A nanobody against a Suillus DRBM domain-containing protein

The target was a DRBM domain-containing protein from Suillus, possibly just one domain of it: MSGDNHPRMRLNNEFQRIYGSSAPNHVRWEVYSEGPPNASTWHATIFVDDQNYSYASAPTRGAARDAAAQQACERLRRDGSTGSN

The starting nanobody, numbered sequentially along the chain like the target, was: QVQLQESGGGLVMTGGSLRLSCAVSGRTLTTRIMAWFRQAPGKEREFVSGMLLFIGITYSADSVKDRFTISRDKTKNTVYLQMNSLKPEDTAVYYCAASTKITSLRDVKVEDFDYWGQGTQVTVSS

Co-folded model of the target and the binder:
């Protein structure tokens, strides 16, 4: 649980490890809000090679992005397979 | 060096199902993608379905995406192709392939794959 305060940095590091300098060509964010300015809900989705990889919503843009990044990190840990022999 | 061996092919009726297996052995640390290709007589080898191993994303060709599913059992070093709702046009030799080079399954070509199995025949009868 400790260390989760920077999930976007962790995710960026993982994509750089996997894709190197081509990571921006594979990863796309979609972030938007809805509702009145004082009661907005922010939605963040991460796409990898045009597939929905993770999604979260939150009251602020930053929180939504952090939550989506955290979910993406968890999916990489669950589904990914680096260093296995 | 990676070695691949397909199994599970055979004769099946239209509408039936088969599960192909690809046993993977050797040095697998650098393998980025596993994929299935198929080749019907007189046709070019074509991509069927693939998996990016590092992130767990899969892709399938449009002609099979609703019927075929690629999957993996990490503990058995085996990749599978579940084929449902089979049609006569699915008749082909199916090949398992591995790539250590590419990082995307969009627009893959036969040349992108370093290692190939010997193939397993799938025949779908009407």
């Amino acid at each position: 649980m400790s260390g989760d305060n920077h999930p976007r940095m962790r995710l960026n590091n993982e994509f750089q490890r996997i894709y190197g300098s081509s990571a921006p060509n594979h990863v796309r964010w979609e972030v938007y809000s809805e509702g009145p300015p004082n009661a907005s809900t922010w939605h963040a989705t991460i796409f990898v090679d045009d597939q929905n990889y993770s999604y979260a919503s939150a009251p602020t843009r930053g929180a939504a992005r952090d939550a989506a990044a955290q979910q993406a990190c968890e999916r990489l840990r669950r589904d990914g397979s680096t260093g296995s022999n | 060096q990676v070695q691949l061996q397909e199994s599970g092919g055979g004769l099946v009726m239209t509408g039936g199902s088969l599960r192909l297996s690809c046993a993977v052995s050797g040095r697998t640390l650098t393998t980025r993608i596993m994929a299935w290709f198929r080749q019907a007589p007189g046709k070019e080898r074509e991509f069927v379905s693939g998996m990016l191993l590092f992130i767990g994303i899969t892709y399938s060709a449009d002609s099979v995406k609703d019927r075929f599913t690629i999957s993996r059992d990490k503990t058995k070093n085996t990749v599978y192709l579940q084929m449902n709702s089979l049609k006569p046009e699915d008749t082909a030799v199916y090949y398992c392939a591995a790539s250590t080079k590419i990082t995307s399954l969009r627009d893959v070509k036969v040349e992108d794959f370093d290692y190939w199995g010997q193939g397993t025949q799938v025949t779908v009868s009407s």

Every structure and binding effect described here, however plausible, was computed rather than measured.

The I55V/S104D variant of the binder gained predicted affinity. In CDR2, I55 had packed against target Y53 and L76, with a backbone hydrogen bond to Y53. The smaller valine kept all of this and also reached I18 and Y19, suggesting a better fit between the target's helices and strand. In CDR3, S104 had grazed target H26 and D49, and the aspartate put like charges close together at D49. Binder L29 lost its packing on N85, and binder Y59 its contacts with D49. Neither substitution could be credited alone, and the pair became the working design.

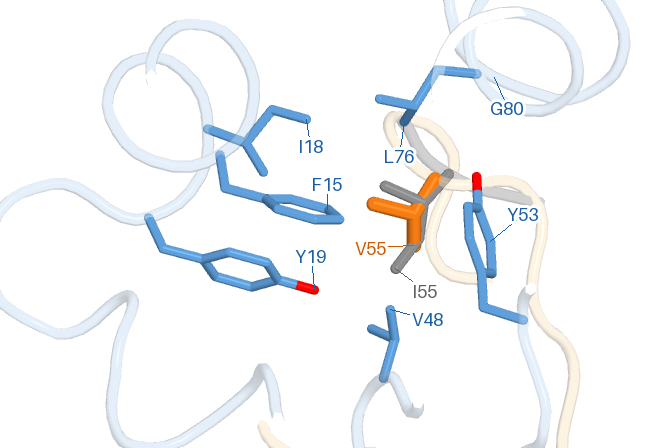
Binder I55V is shown among target I18, Y19, Y53 and L76, with the old side chain gray, the new one orange and target residues blue. Here and below, any dashes link polar atoms that lie close in one sampled model; the text goes by what most predictions agree on, which may be fewer bonds.

In the F54D variant, predicted recognition of the target was far poorer. The CDR2 phenylalanine had rested against target I18 and S81, and with aspartate the complex could not be modelled reliably. Trading a large nonpolar ring for a small charged group probably removed packing that this version of the binder depended on.

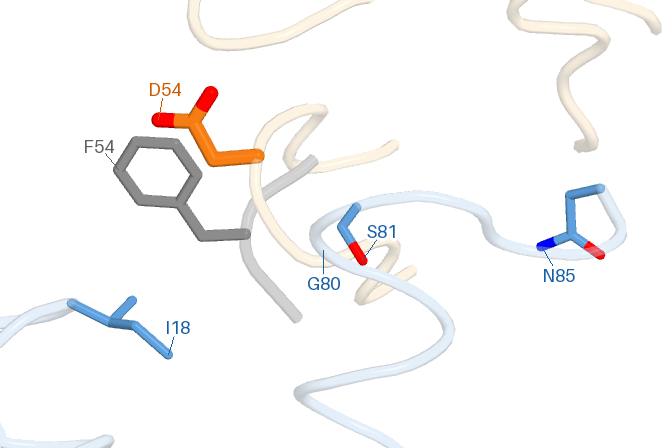
Binder F54D is shown with target I18, G80, S81 and N85.

What G56S/T58V produced was weaker predicted binding, with no dependable placement on the target. Binder G56 had lain lightly against target R75, D79 and G80, while T58 made a backbone hydrogen bond to Q51. Valine could in principle make that bond too, so crowding at position 56 was a possible cause, though the two effects were not separated.

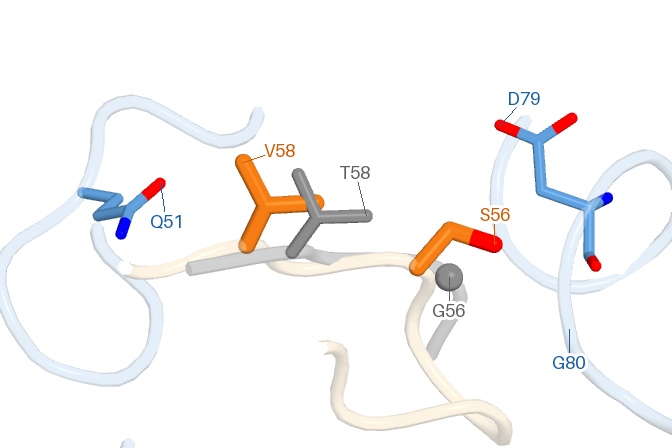
Binder G56S/T58V is shown with target Q51, D79 and G80.

The V55S variant lost a great deal of predicted affinity and had no convincing bound arrangement. Binder V55 had sat among target I18, Y19, Y53 and L76. Since isoleucine and valine had both packed in this patch, serine was probably too small and polar to serve.

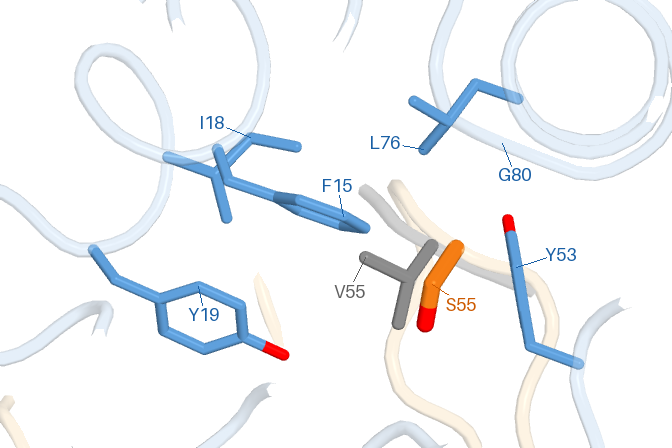
Binder V55S, laid onto the earlier design's pose, is shown with target F15, I18, Y19, Y53 and L76.

In the Y59L variant, predicted recognition was essentially intact. Tyrosine and leucine at this CDR2 position each only brushed target Q51, so there was apparently little to lose or gain. The working design kept its tyrosine.

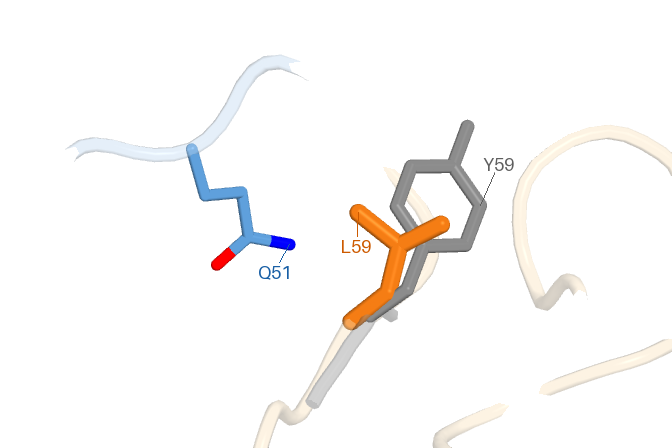
Binder Y59L is shown beside target Q51.

With I57V/I102L, the predicted result was weaker binding, and the binder's position became uncertain. I57 in CDR2 had lain across V48, Q51 and Y53 on the target's strands, whereas I102 in CDR3 had no lasting target contact. Shortening residue 57 may have thinned that packing, but an indirect effect from residue 102 was also possible.

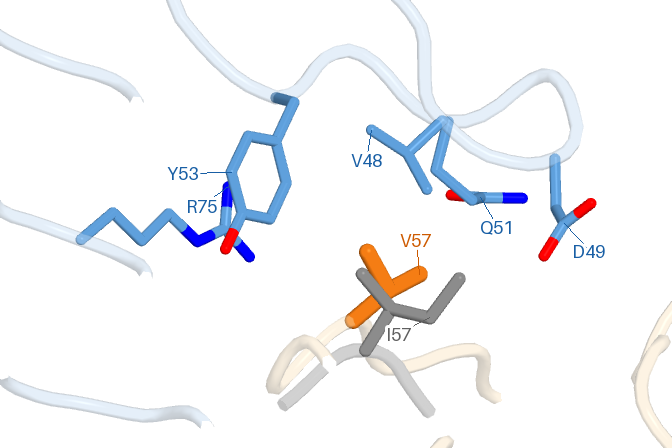
Binder I57V is shown with target V48, D49, Q51, Y53 and R75.

The T58S variant kept about the same predicted affinity. Serine made the same backbone hydrogen bond to target Q51, and binder Y59 regained its bond to the backbone of D49. The threonine methyl group thus seemed dispensable, but the substitution was not carried forward.

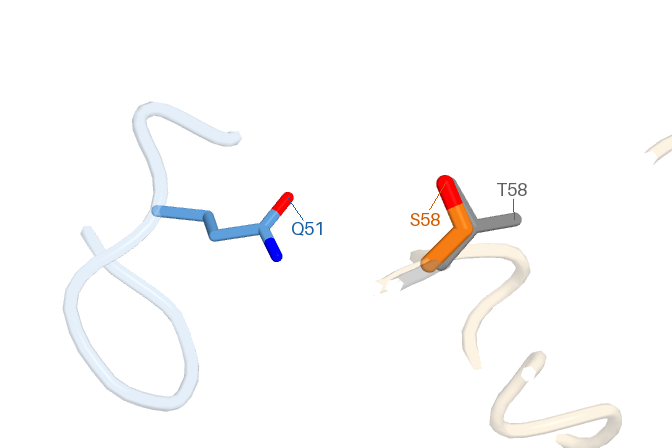
Binder T58S is shown beside target Q51.

In the F54V/I57R variant, modelled recognition was much poorer, and no trustworthy complex emerged. The binder gave up the ring that met target I18 and S81, along with the isoleucine covering V48, Q51 and Y53. Either the smaller residue at 54 or a long, charged arginine on a largely nonpolar surface could have been responsible.

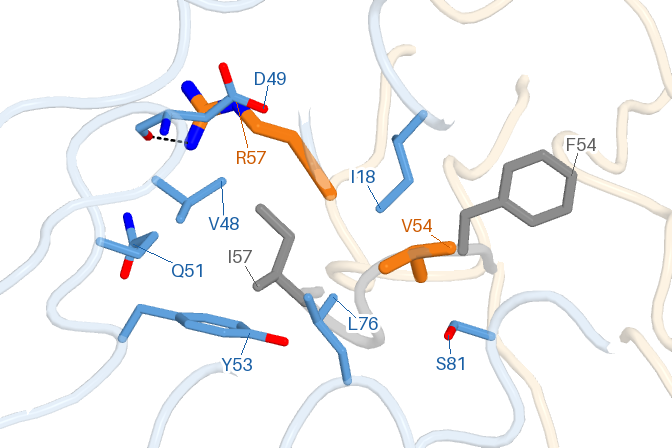
Binder F54V/I57R is shown with target I18, V48, Q51, Y53 and S81.

G56R led to weaker predicted binding and left the docking unresolved. The binder's glycine had skimmed target R75, D79 and G80, and the chance of pairing an arginine with D79 evidently did not compensate for replacing it. As G56S/T58V had hinted, this spot may have needed glycine's small size or backbone freedom.

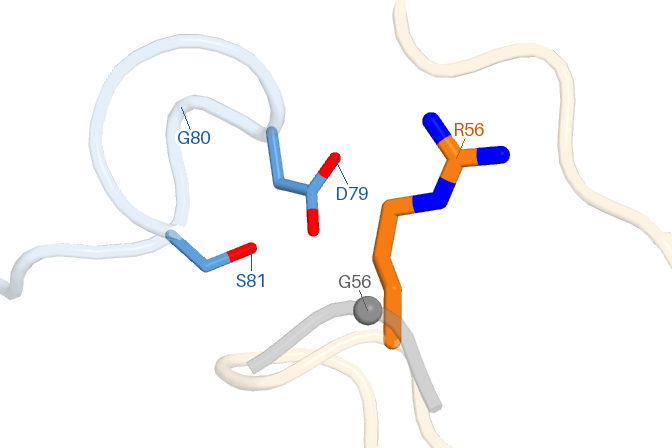
Binder G56R is shown with target D79, G80 and S81.

The I102W variant lost predicted affinity, and its binding geometry was unclear. Because binder I102 had made no persistent contact with the target, lost contacts did not explain the result. The bulky tryptophan may have disturbed the shape of CDR3.

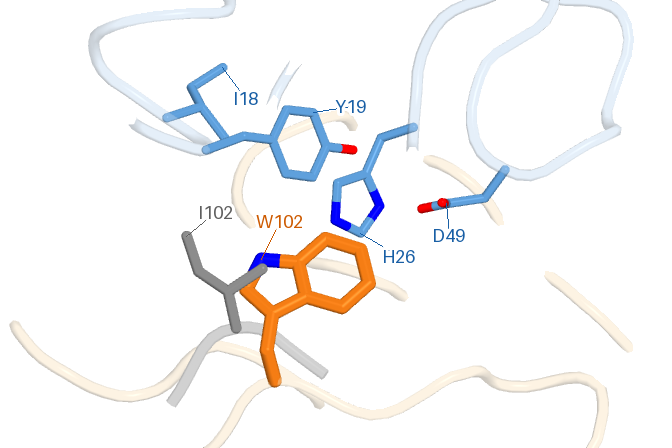
Binder I102W is shown with target I18, Y19, H26 and D49.

In the L52N variant, predicted recognition was better. The CDR2 leucine had made glancing contact with target D49, and the asparagine made equally light contact with Y19. Meanwhile, binder I57 shifted its packing from Q51 to D49. The loop may have settled differently, although these small changes did not clearly account for the gain. L52N joined the working design.

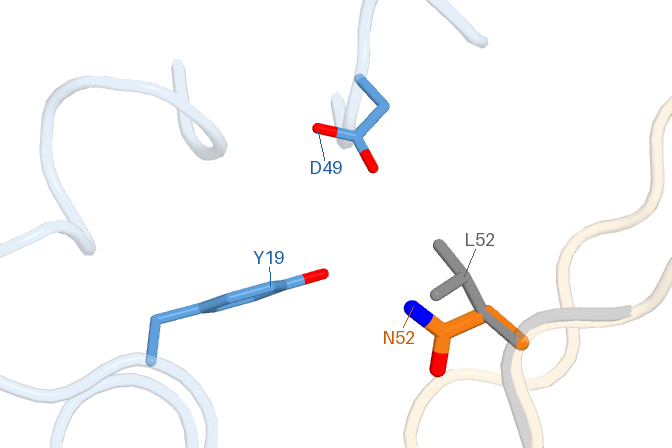
Binder L52N is shown with target Y19 and D49.

L29N left predicted binding about unaltered. Neither leucine nor asparagine at this CDR1 position held a steady contact with the target, which probably explained the indifference. The working design stayed as it was.

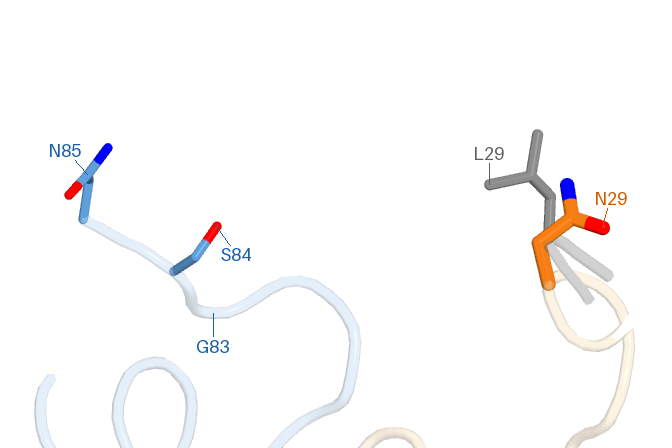
Binder L29N is shown with target G83, S84 and N85.

The Y59L variant, now built on the design containing N52, gained predicted affinity. Here the binder's tyrosine had packed on target Q51 and hydrogen-bonded to the backbone of D49, while leucine merely grazed Q51. Losing contacts did not explain an improvement, but the contrast with the earlier neutral result suggested that residue 52 influenced what suited position 59. Y59L was carried forward.

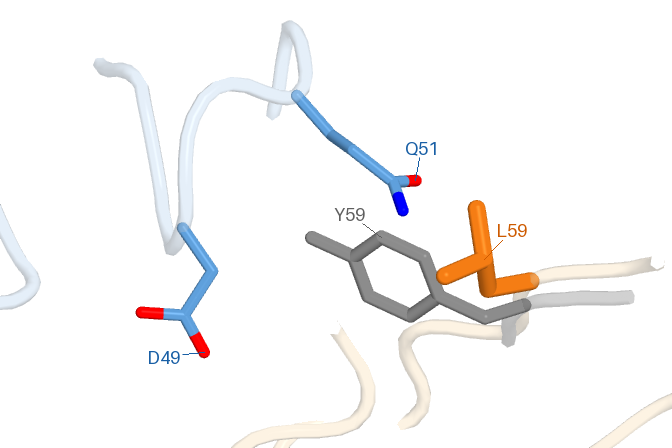
Binder Y59L is shown with target D49 and Q51.

In the G56E/I57T variant, predicted recognition was far poorer, with no well-defined bound position. Glutamate replaced the binder glycine near target R75, D79 and G80, risking crowding and repulsion from D79. Threonine offered less nonpolar surface to V48 and Y53 than isoleucine had. Either could have contributed, in keeping with the earlier losses involving these positions.

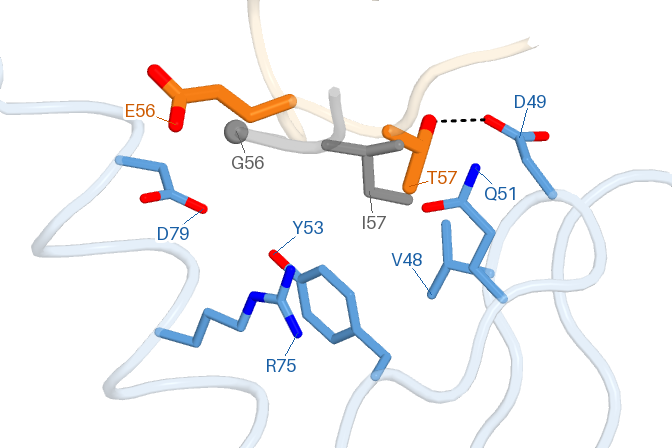
Binder G56E/I57T is shown with target V48, D49, Q51, Y53, R75 and D79.

What L29N/F54D produced was tighter predicted binding. Binder L29 had by now resumed packing on target N85, which asparagine touched only lightly. D54 gave up the phenylalanine's packing on S81 but retained contact with I18 and a backbone-to-backbone hydrogen bond with S81. That bond had not been seen for F54 when F54D alone fared so badly, so N52, L59 or the accompanying N29 may have made the ring dispensable. The contacts did not explain the gain itself, and both substitutions entered the working design together.

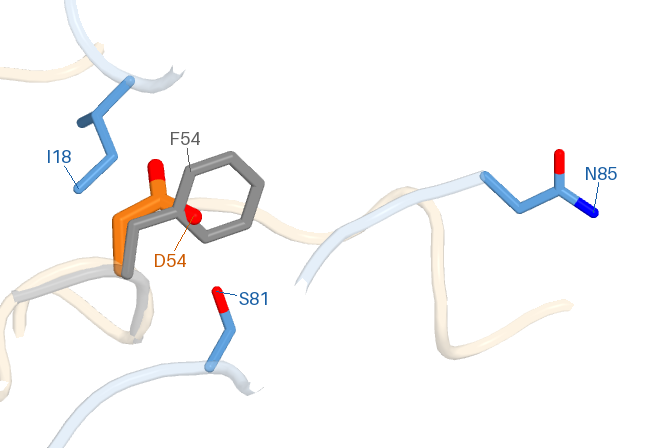
Binder F54D is shown with target I18, S81 and N85.

The R106H variant lost much of its predicted affinity. The CDR3 arginine had packed against target D49 and formed salt bridges with D49 and D50. Histidine, shorter and mostly uncharged, held no stable contact, and binder K74 also lost its hydrogen bond to the backbone of R78. The acidic loop appeared to need a long, positively charged partner, and R106 was retained.

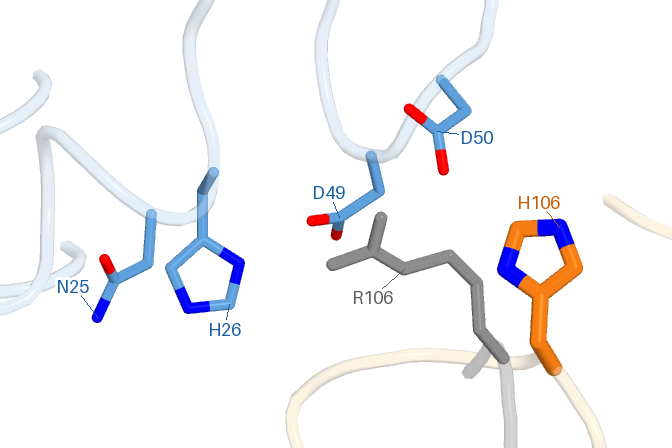
Binder R106H is shown with target N25, H26, D49 and D50.

The best design overall carried L29N/L52N/F54D/I55V/Y59L/S104D. It was predicted to bind far better than the starting nanobody, with moderate confidence in the modelled interface.

Its sequence was: QVQLQESGGGLVMTGGSLRLSCAVSGRTNTTRIMAWFRQAPGKEREFVSGMNLDVGITLSADSVKDRFTISRDKTKNTVYLQMNSLKPEDTAVYYCAASTKITDLRDVKVEDFDYWGQGTQVTVSS

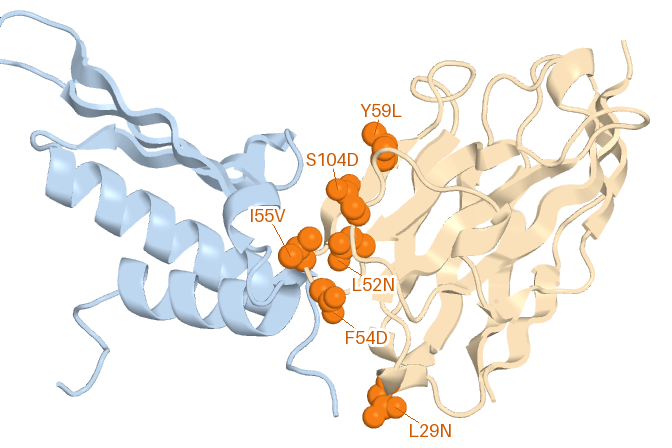
The whole final complex is shown with the target pale blue, the binder pale orange and the side chains that differ from the start as orange spheres.

Taken together, the predictions favored a compact hydrophobic residue at binder position 55, against target I18, Y19, Y53 and L76, and arginine at 106, facing D49 and D50. They also favored glycine at 56 and isoleucine at 57, over V48 and Y53, although 57 was only ever changed alongside another position. Backbone hydrogen bonds from binder residues 53 and 54 to target S81, 55 to Y53 and 58 to Q51 held CDR2 in place, and either threonine or serine served at 58. Around this core, binder R32 bonded to the backbone of target I18, framework R72 and K74 bonded to the backbone at R78 through G80, and T103 and D104 packed on Y19 and H26, respectively.

The predictions argued against serine at binder position 55, histidine at 106, and added bulk at 56 or 102. They favored asparagine over leucine at 52, while other preferences depended on the surroundings: leucine at 59 helped only once N52 was present, and aspartate at 54 was favored only in the company of N29, N52 and L59.